Researcher: The target is an antitoxin Xre/MbcA/ParS-like toxin-binding domain-containing protein from Alphaproteobacteria, possibly just one domain of it: MAKTQSGDLAKEDILTRIETWAGGEAEALHWYRSCPIPAFDGRTAEALVKAGQSSAIWDYLDNLDRGACS

The starting binder is an antibody Fv: VH: EVQLQQSGPELVKPGASVKMSCKASGYTFTRYAMHWVKQKPGQGLEWIGFIGPGTGYTKYNEKFKGKATLTSDKSSSTAYMELSSLTSKDSAVYYCARLRSLRTPDSYWGQGTTLTVSS VL: DVLMTQTPLSLPVSLGDQASISCRSSQSLDDDDGGDYLEWYLQKPGQSPKLLIYKASNRASGVPDRFSGSGSGTDFTLKISRVEAEDLGVYYCFQNLYSQKTFGGGTKLEIK

Folding the sequences together gives this model.
Amino acid sequence: MAKTQSGDLAKEDILTRIETWAGGEAEALHWYRSCPIPAFDGRTAEALVKAGQSSAIWDYLDNLDRGACS
Amino acid sequence: EVQLQQSGPELVKPGASVKMSCKASGYTFTRYAMHWVKQKPGQGLEWIGFIGPGTGYTKYNEKFKGKATLTSDKSSSTAYMELSSLTSKDSAVYYCARLRSLRTPDSYWGQGTTLTVSS
Amino acid sequence: DVLMTQTPLSLPVSLGDQASISCRSSQSLDDDDGGDYLEWYLQKPGQSPKLLIYKASNRASGVPDRFSGSGSGTDFTLKISRVEAEDLGVYYCFQNLYSQKTFGGGTKLEIK
């Protein structure tokens, strides 16, 4: 884990999960960073991870038909 | 070790459908997208689409919409591709592949399934 | 769709030669956050494709350092510093930035 920023493991896990419906790293990064999630008052997955709410985004991803932003 | 084992060669008549399989082992099947790629004899590679096996979500190359249908069975760790309304233009080797992701910077490909469509 | 144009189509070499293969995309493959989403694959005779290079310049696991990738945006190059017999086959570039994934047409590296 040398040279990784704090939270990089949670970020990578979430992004790998997103890739299964986004189709690639770039699409997953776009959603992670830029797609507002209505269930979280328009916050992005990145914002949730940075706020220490990784478990909330995991639960969201587990229970969601995929959102509008891809 | 990661392995993708594809079903054997198919010889079919024009107008028929065929369903080929790709059995994954050595990793958690639902964690990674499964891609499909076409290669006509002596020609290059053409991306068909992918399936996310956990959700069943699919995305297709526009060229293959209506031609290819991607499905999967989580309980057997197997991805499927069905090709419909076959013509001689569909004769090719078809690969399943787990392409590079953030977690794994390598790709893993099946051995290919040869489809021959003949009158 | 993003058109991926490879040159040359065929590259005859002698063993030990340096080889250079070009890939040009019709749209930029640079994602400001992720870098250039350009991959190189080798398909040896009778085998499935194998990843050589990802994100334009990173070697995949087990790929010898005689392979190097360079370029950005729309112009990319794969170089082989000293060609060996095991390097023969068809090389493909592949873009994985846009949702409609596209391969280049291929470059066949073969003995002169």
């Amino acid at each position: 884990m040398a040279k990784t920023q704090s939270g990089d493991l949670a970020k990578e896990d979430i992004l790998t999960r997103i890739e299964t419906w986004a189709g690639g790293e770039a699409e997953a990064l776009h959603w992670y960073r830029s797609c507002p999630i209505p269930a979280f008052d328009g916050r992005t997955a990145e914002a949730l991870v940075k706020a220490g709410q990784s478990s909330a985004i995991w639960d969201y991803l587990d229970n969601l038909d995929r959102g509008a932003c891809s | 070790e990661v392995q993708l084992q594809q079903s054997g060669p198919e010889l079919v008549k024009p107008g028929a459908s065929v369903k080929m399989s790709c059995k994954a082992s050595g990793y958690t099947f639902t964690r990674y997208a499964m891609h499909w790629v076409k290669q006509k004899p002596g020609q290059g590679l053409e991306w068909i689409g992918f399936i996310g096996p956990g959700t069943g979500y699919t995305k297709y190359n526009e060229k293959f919409k209506g031609k290819a249908t991607l499905t999967s069975d989580k309980s057997s760790s197997t991805a499927y591709m069905e090709l419909s309304s076959l013509t001689s233009k569909d004769s090719a080797v078809y690969y399943c592949a787990r392409l590079r992701s953030l977690r794994t910077p390598d790709s893993y490909w099946g051995q290919g399934t040869t489809l021959t469509v003949s009158s | 769709d993003v058109l991926m144009t490879q040159t040359p189509l065929s590259l005859p070499v002698s063993l030990g030669d340096q080889a250079s293969i070009s890939c040009r995309s019709s749209q930029s493959l640079d994602d400001d956050d992720g870098g250039d989403y350009l991959e190189w694959y080798l398909q040896k005779p009778g085998q499935s494709p194998k990843l050589l290079i990802y994100k334009a310049s990173n070697r995949a696991s087990g790929v010898p350092d005689r392979f190097s990738g360079s370029g950005s945006g729309t112009d990319f190059t794969l170089k082989i510093s000293r060609v060996e017999a095991e390097d023969l086959g068809v090389y493909y570039c592949f873009q994985n930035l846009y949702s409609q994934k596209t391969f280049g047409g291929g470059t066949k590296l073969e003995i002169k």

What does the site look like?

Modeller: All structures and binding outcomes here are computed predictions, not measurements. H: and L: mark the binder's heavy and light chains, each numbered sequentially, and target residues have no prefix.

The site is largely helical. Glu25 forms salt bridges with H:Arg100 and L:Lys55 and a hydrogen bond with L:Tyr37. Glu27 pairs with L:Lys101, Asp13 with H:Arg103, and Arg33 with L:Asp33. H:Leu102 lies against Leu15 and Glu25, H:Tyr32 meets Thr16, and H:Phe50 and H:Tyr57 rest on Trp21.

Researcher: What happens with H:arginine 100 to asparagine, in CDR-H3?

Modeller: The candidate ranks far lower than the start. Arginine pairs with Glu25, whereas with asparagine the binder cannot be placed reliably. The shorter, neutral side chain probably lacks the reach and charge this glutamate calls for. The start remains the working design.

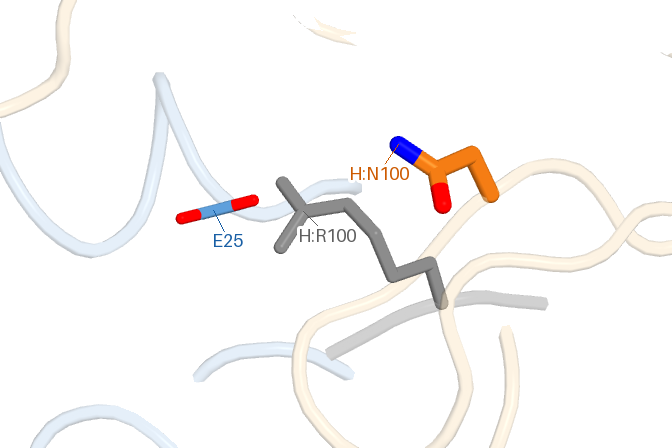
H:arginine 100 to asparagine beside Glu25, with the old side chain gray, the new one orange and the target blue. Dashes in these pictures mark polar contacts in a single prediction; the text follows the consensus of the predictions, so the two can differ.

Researcher: And H:alanine 33 to glutamine in CDR-H1, with L:leucine 97 to asparagine in CDR-L3?

Modeller: Together they are predicted to impair binding severely, and both are dropped. The alanine only grazes Glu19 and Thr20, and the leucine Ala26 and Glu27. Such light contacts do not explain the result, and the candidate has no dependable pose to inspect.

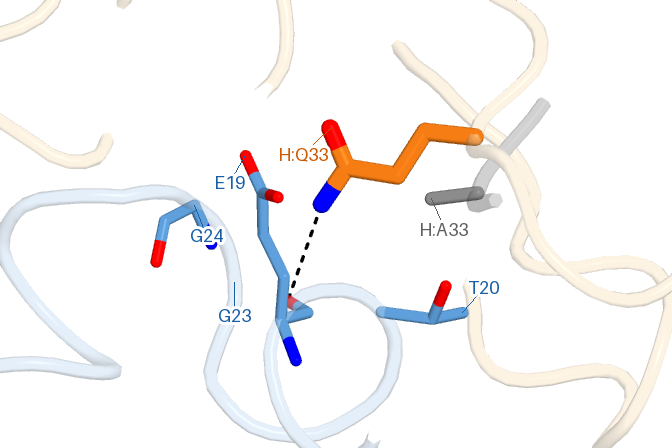
H:alanine 33 to glutamine near Glu19, Thr20, Gly23 and Gly24.

Researcher: What about H:glycine 52 to valine, in CDR-H2?

Modeller: It ranks higher and enters the working design. Glycine just brushes Thr20, while valine sits against Trp21, plausibly giving that ring a better nonpolar partner. The binder also shifts: H:Ala33 gains Gly23, and H:Leu102 adds packing against Thr16 and Glu19. Meanwhile H:Tyr32 leaves Thr16, and H:Phe50 and H:Tyr57 leave Trp21.

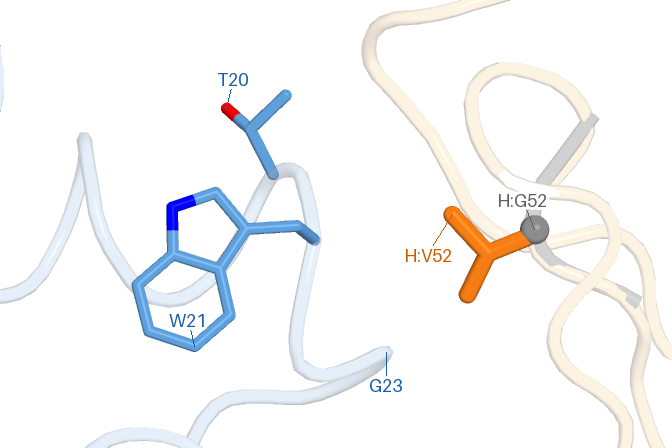
H:glycine 52 to valine with Thr20, Trp21 and Gly23.

Researcher: How does H:arginine 100 to serine fare with L:tyrosine 37 to arginine, in CDR-L1?

Modeller: That candidate ranks far below the working design and is discarded. The edits remove a salt bridge, a hydrogen bond and packing at Glu25, and no trustworthy pose emerges. An arginine on the light chain apparently cannot make up for these losses.

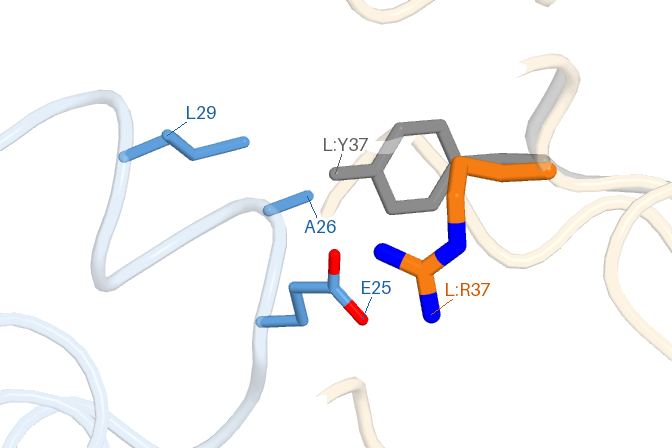
L:tyrosine 37 to arginine with Glu25, Ala26 and Leu29.

Researcher: What about H:glycine 54 to isoleucine in CDR-H2, with L:tyrosine 37 to phenylalanine?

Modeller: The pair is predicted to improve binding, and both are kept. Glycine has no steady contact, but isoleucine reaches Thr20 and Trp21. Phenylalanine gives up the hydrogen bond to Glu25, yet stays against it and also covers Ala26 and Leu29. Broader nonpolar contact likely helps, though neither edit can be credited alone.

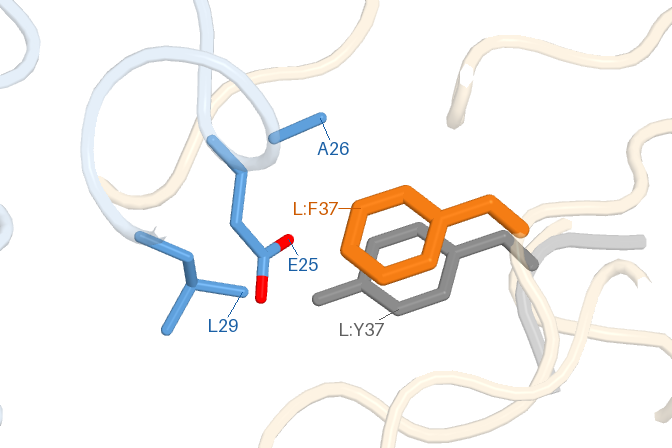
L:tyrosine 37 to phenylalanine with Glu25, Ala26 and Leu29.

Researcher: And H:leucine 102 to aspartate, in CDR-H3?

Modeller: It ranks much lower, so leucine stays. Leucine nestles among Leu15, Thr16, Glu19 and Glu25, with a backbone hydrogen bond to Glu19. Aspartate yields no reliable pose, probably because it removes nonpolar surface and brings negative charge between two glutamates.

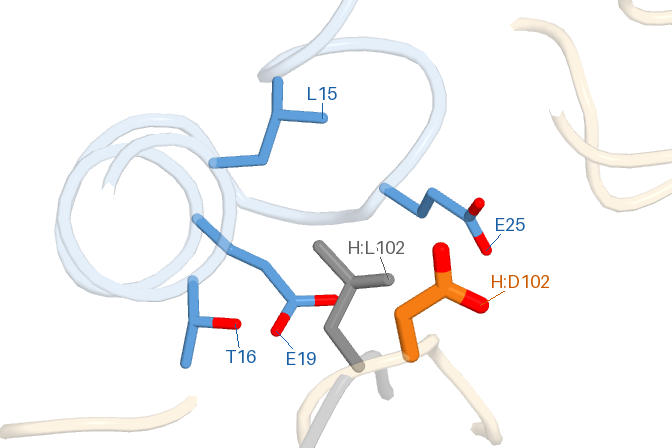
H:leucine 102 to aspartate among Leu15, Thr16, Glu19 and Glu25.

Researcher: What does H:isoleucine 54 to valine do?

Modeller: The ranking is essentially unchanged, and the working design keeps isoleucine. Both branched side chains contact Thr20 and Trp21, so the extra carbon seems dispensable.

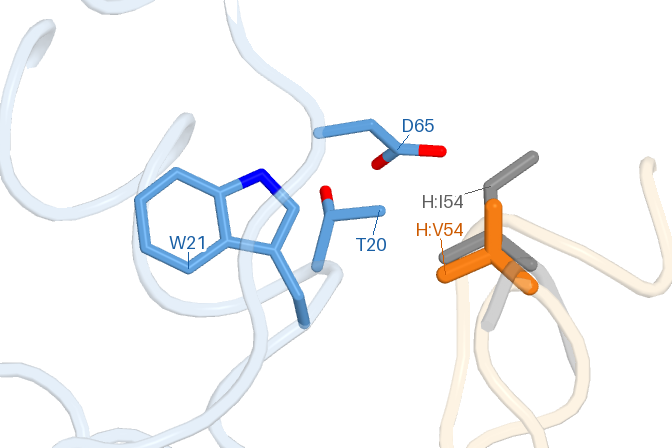
H:isoleucine 54 to valine near Thr20, Trp21 and Asp65.

Researcher: How about H:arginine 103 to lysine in CDR-H3, with L:aspartate 33 to glutamate in CDR-L1?

Modeller: These are predicted to impair binding, and neither is kept. In the working design, the arginine lies against Thr16 and hydrogen bonds to Thr20; lysine retains only Thr16. Glutamate, like aspartate, pairs with Lys11 and Arg33 while sitting near the like-charged Glu46. Elsewhere H:Ile54 gains Cys69, and H:Leu102 loses its packing against Glu19. The lost contacts may matter, but the edits are not separated.

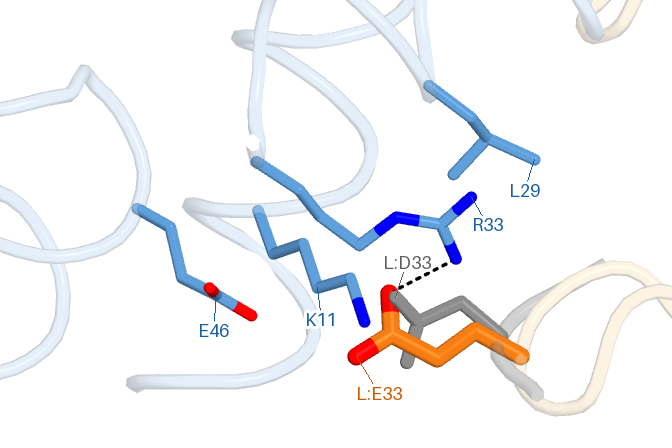
L:aspartate 33 to glutamate with Lys11, Leu29, Arg33 and Glu46.

Researcher: And L:asparagine 96 to glutamine, in CDR-L3?

Modeller: It ranks about level and is not adopted. Either amide only skims Ala26, so the added length finds no new partner.

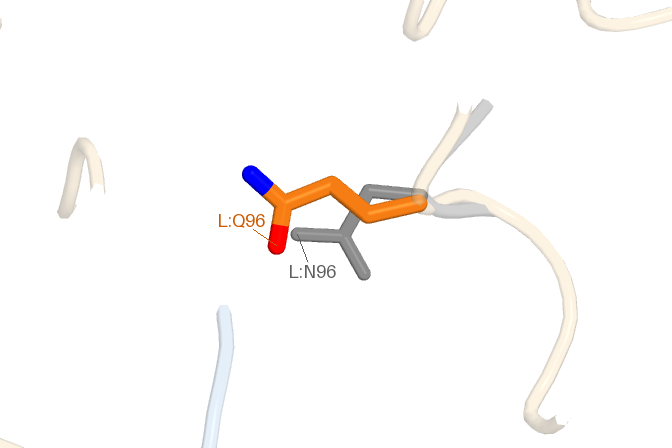
L:asparagine 96 to glutamine, with no target residue close enough to draw.

Researcher: What if H:isoleucine 54 to valine comes with H:tyrosine 57 to tryptophan, also in CDR-H2?

Modeller: Predicted binding stays about the same, and so the working design stands. Valine preserves the Thr20 and Trp21 contacts. Tryptophan leans on Ala22, which tyrosine hardly reaches, but that brings no evident benefit.

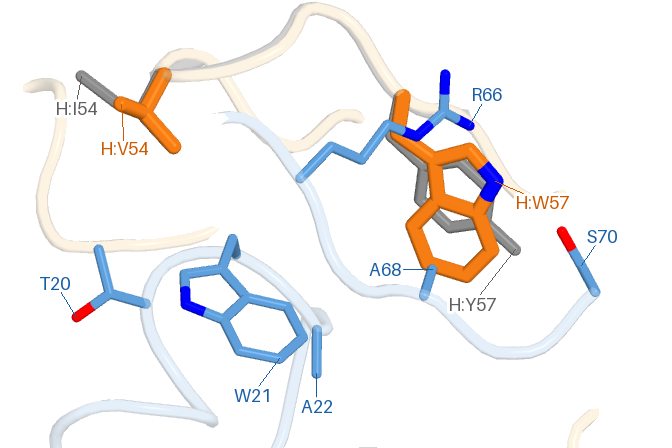
H:isoleucine 54 to valine and H:tyrosine 57 to tryptophan near Thr20, Trp21, Ala22 and Arg66.

Researcher: And H:arginine 31 to serine in CDR-H1, with H:tyrosine 57 to asparagine?

Modeller: This ranks alongside the working design, and neither edit is taken up. Serine grazes Thr20 as arginine does, and asparagine loses the faint touch on Ala22. Both positions look peripheral.

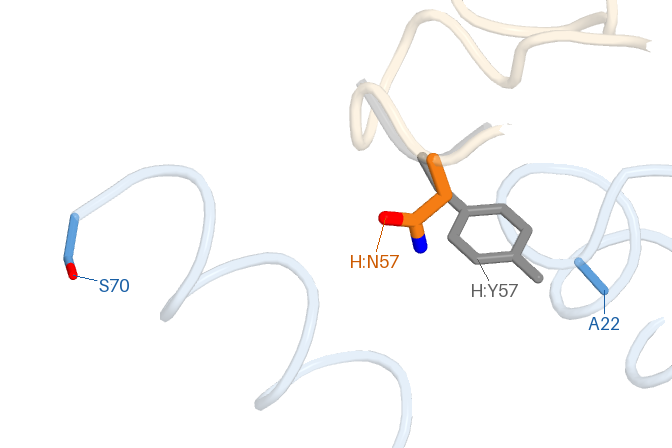
H:tyrosine 57 to asparagine near Ala22 and Ser70.

Researcher: What about H:tyrosine 57 to phenylalanine, with L:lysine 101 to histidine in CDR-L3?

Modeller: The candidate ranks lower and is set aside. Phenylalanine brushes Ala22 much as tyrosine does. Histidine, shorter and mostly neutral, loses lysine's salt bridge to Glu27, although H:Lys59 picks one up. Since other H:57 edits are tolerated, histidine is the likelier cause, but it is not tested alone.

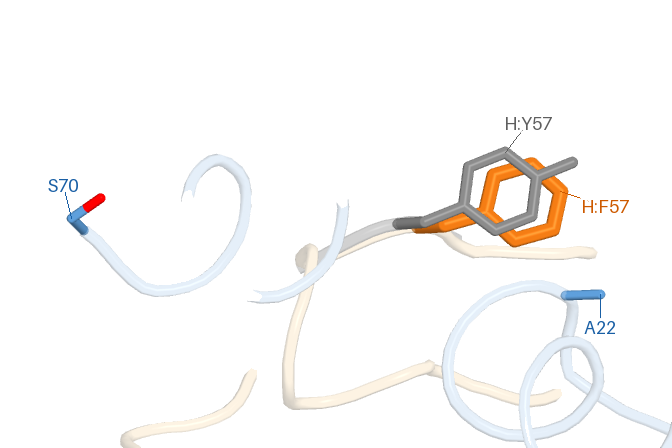
H:tyrosine 57 to phenylalanine near Ala22 and Ser70.

Researcher: How does H:tyrosine 57 to histidine fare?

Modeller: It makes no appreciable difference to the ranking, and tyrosine stays. The marginal Ala22 contact disappears, again suggesting that little depends on it.

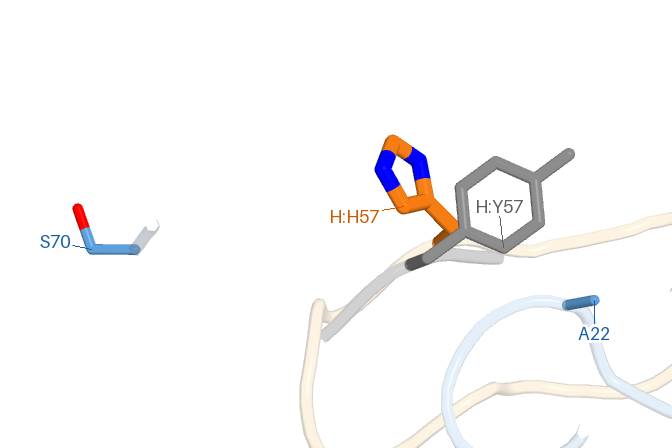
H:tyrosine 57 to histidine near Ala22 and Ser70.

Researcher: And L:phenylalanine 37 to tyrosine, with L:lysine 101 to arginine?

Modeller: The combination is predicted to impair binding and is not carried forward. Tyrosine regains the Glu25 hydrogen bond but no longer covers Ala26 and Leu29. Arginine keeps the Glu27 salt bridge, and H:Lys59 adds another. Nonpolar coverage may be worth more than the hydrogen bond, though arginine could also contribute to the drop.

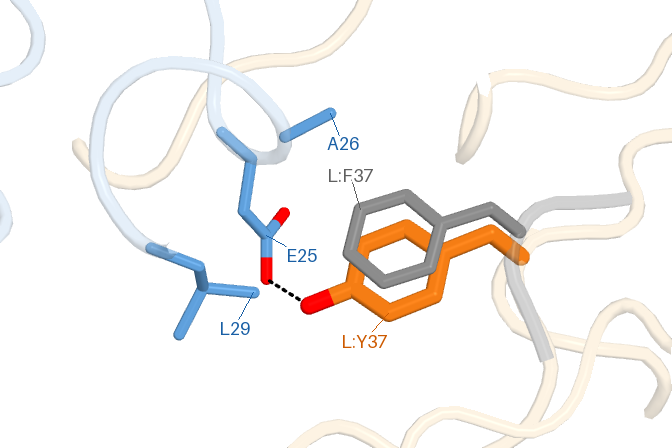
L:phenylalanine 37 to tyrosine with Glu25, Ala26 and Leu29.

Researcher: What does L:glycine 34 to alanine do, in CDR-L1?

Modeller: The rank holds roughly steady, and glycine is retained. Both residues sit at the fringe of Glu25 and Leu29, where a methyl group seems to fit without adding much.

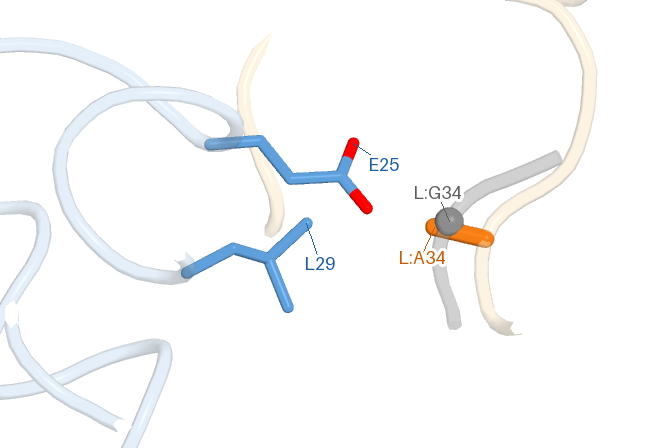
L:glycine 34 to alanine near Glu25 and Leu29.

Researcher: How about H:serine 101 to isoleucine, in CDR-H3?

Modeller: It ranks far lower, so serine remains. Isoleucine presses against Glu19, which serine only grazes, and H:Arg103 gains packing against Glu12 and Asp13 plus a salt bridge to Glu12. However, H:Leu102 loses its packing against Leu15 and Glu19, and H:Ile54 loses Thr20. The added bulk probably displaces more valuable contacts.

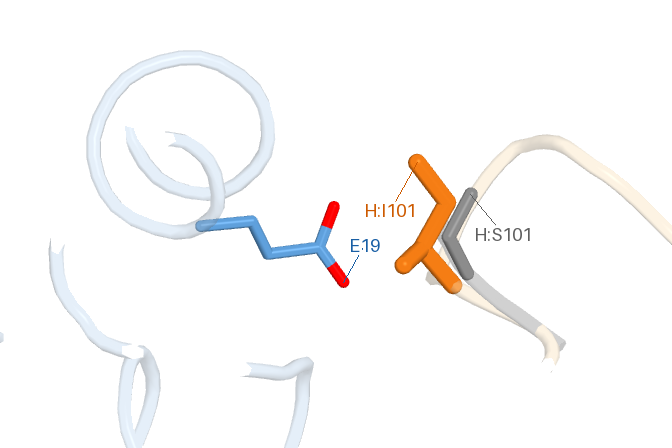
H:serine 101 to isoleucine beside Glu19.

Researcher: And L:phenylalanine 37 to asparagine?

Modeller: This is predicted to impair binding greatly, and phenylalanine stays. The ring spans Glu25, Ala26 and Leu29, while asparagine leaves the binder without a convincing placement. A small polar amide presumably cannot supply the surface that either aromatic ring offers.

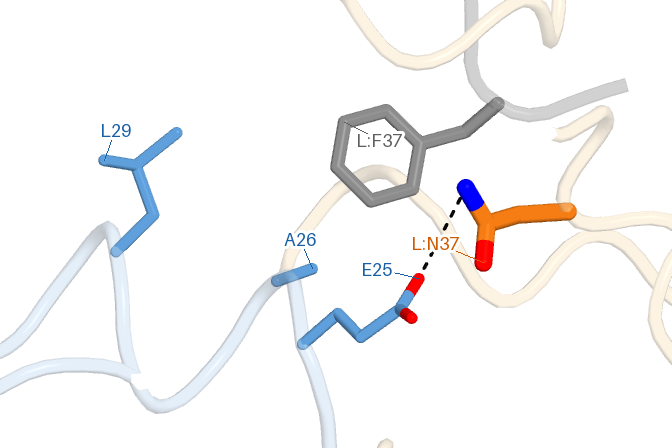
L:phenylalanine 37 to asparagine with Glu25, Ala26 and Leu29.

Researcher: Which design ranks highest overall?

Modeller: The one carrying H:glycine 52 to valine, H:glycine 54 to isoleucine and L:tyrosine 37 to phenylalanine. It ranks far higher than the start, with moderate confidence in its predicted interface.

Its sequence is: VH: EVQLQQSGPELVKPGASVKMSCKASGYTFTRYAMHWVKQKPGQGLEWIGFIVPITGYTKYNEKFKGKATLTSDKSSSTAYMELSSLTSKDSAVYYCARLRSLRTPDSYWGQGTTLTVSS VL: DVLMTQTPLSLPVSLGDQASISCRSSQSLDDDDGGDFLEWYLQKPGQSPKLLIYKASNRASGVPDRFSGSGSGTDFTLKISRVEAEDLGVYYCFQNLYSQKTFGGGTKLEIK

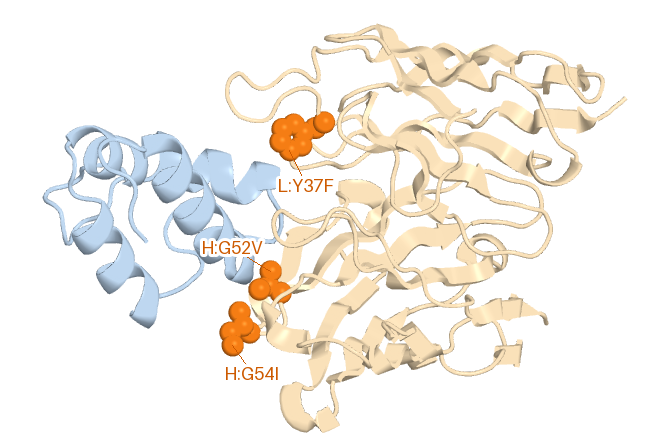
The whole final complex, with the target pale blue, the binder pale orange and the side chains that differ from the start as orange spheres.

Researcher: What does this target want from a binder?

Modeller: The predictions favor nonpolar packing framed by complementary charges. That means valine at H:52 and isoleucine or valine at H:54 against Trp21, leucine at H:102 against the helix around Leu15, and phenylalanine at L:37 across Glu25, Ala26 and Leu29. Of the kept edits, only the valine at H:52 shows its benefit alone.

They also favor keeping H:Arg100 at Glu25 and, on evidence from paired edits, L:Lys101 at Glu27 and H:Arg103 at Thr20. L:Lys55 pairs with Glu25, and L:Asp31 and L:Asp33 with Arg33, though their individual worth is untested. H:31, H:57, L:34 and L:96 tolerate the edits tried.

The predictions argue against removing the charge at H:100, putting an acid at H:102, adding bulk at H:101, or replacing the L:37 ring with a small polar group. Even edits that preserve charge or add a contact can rank lower, so each needs to be judged by what happens across the whole interface.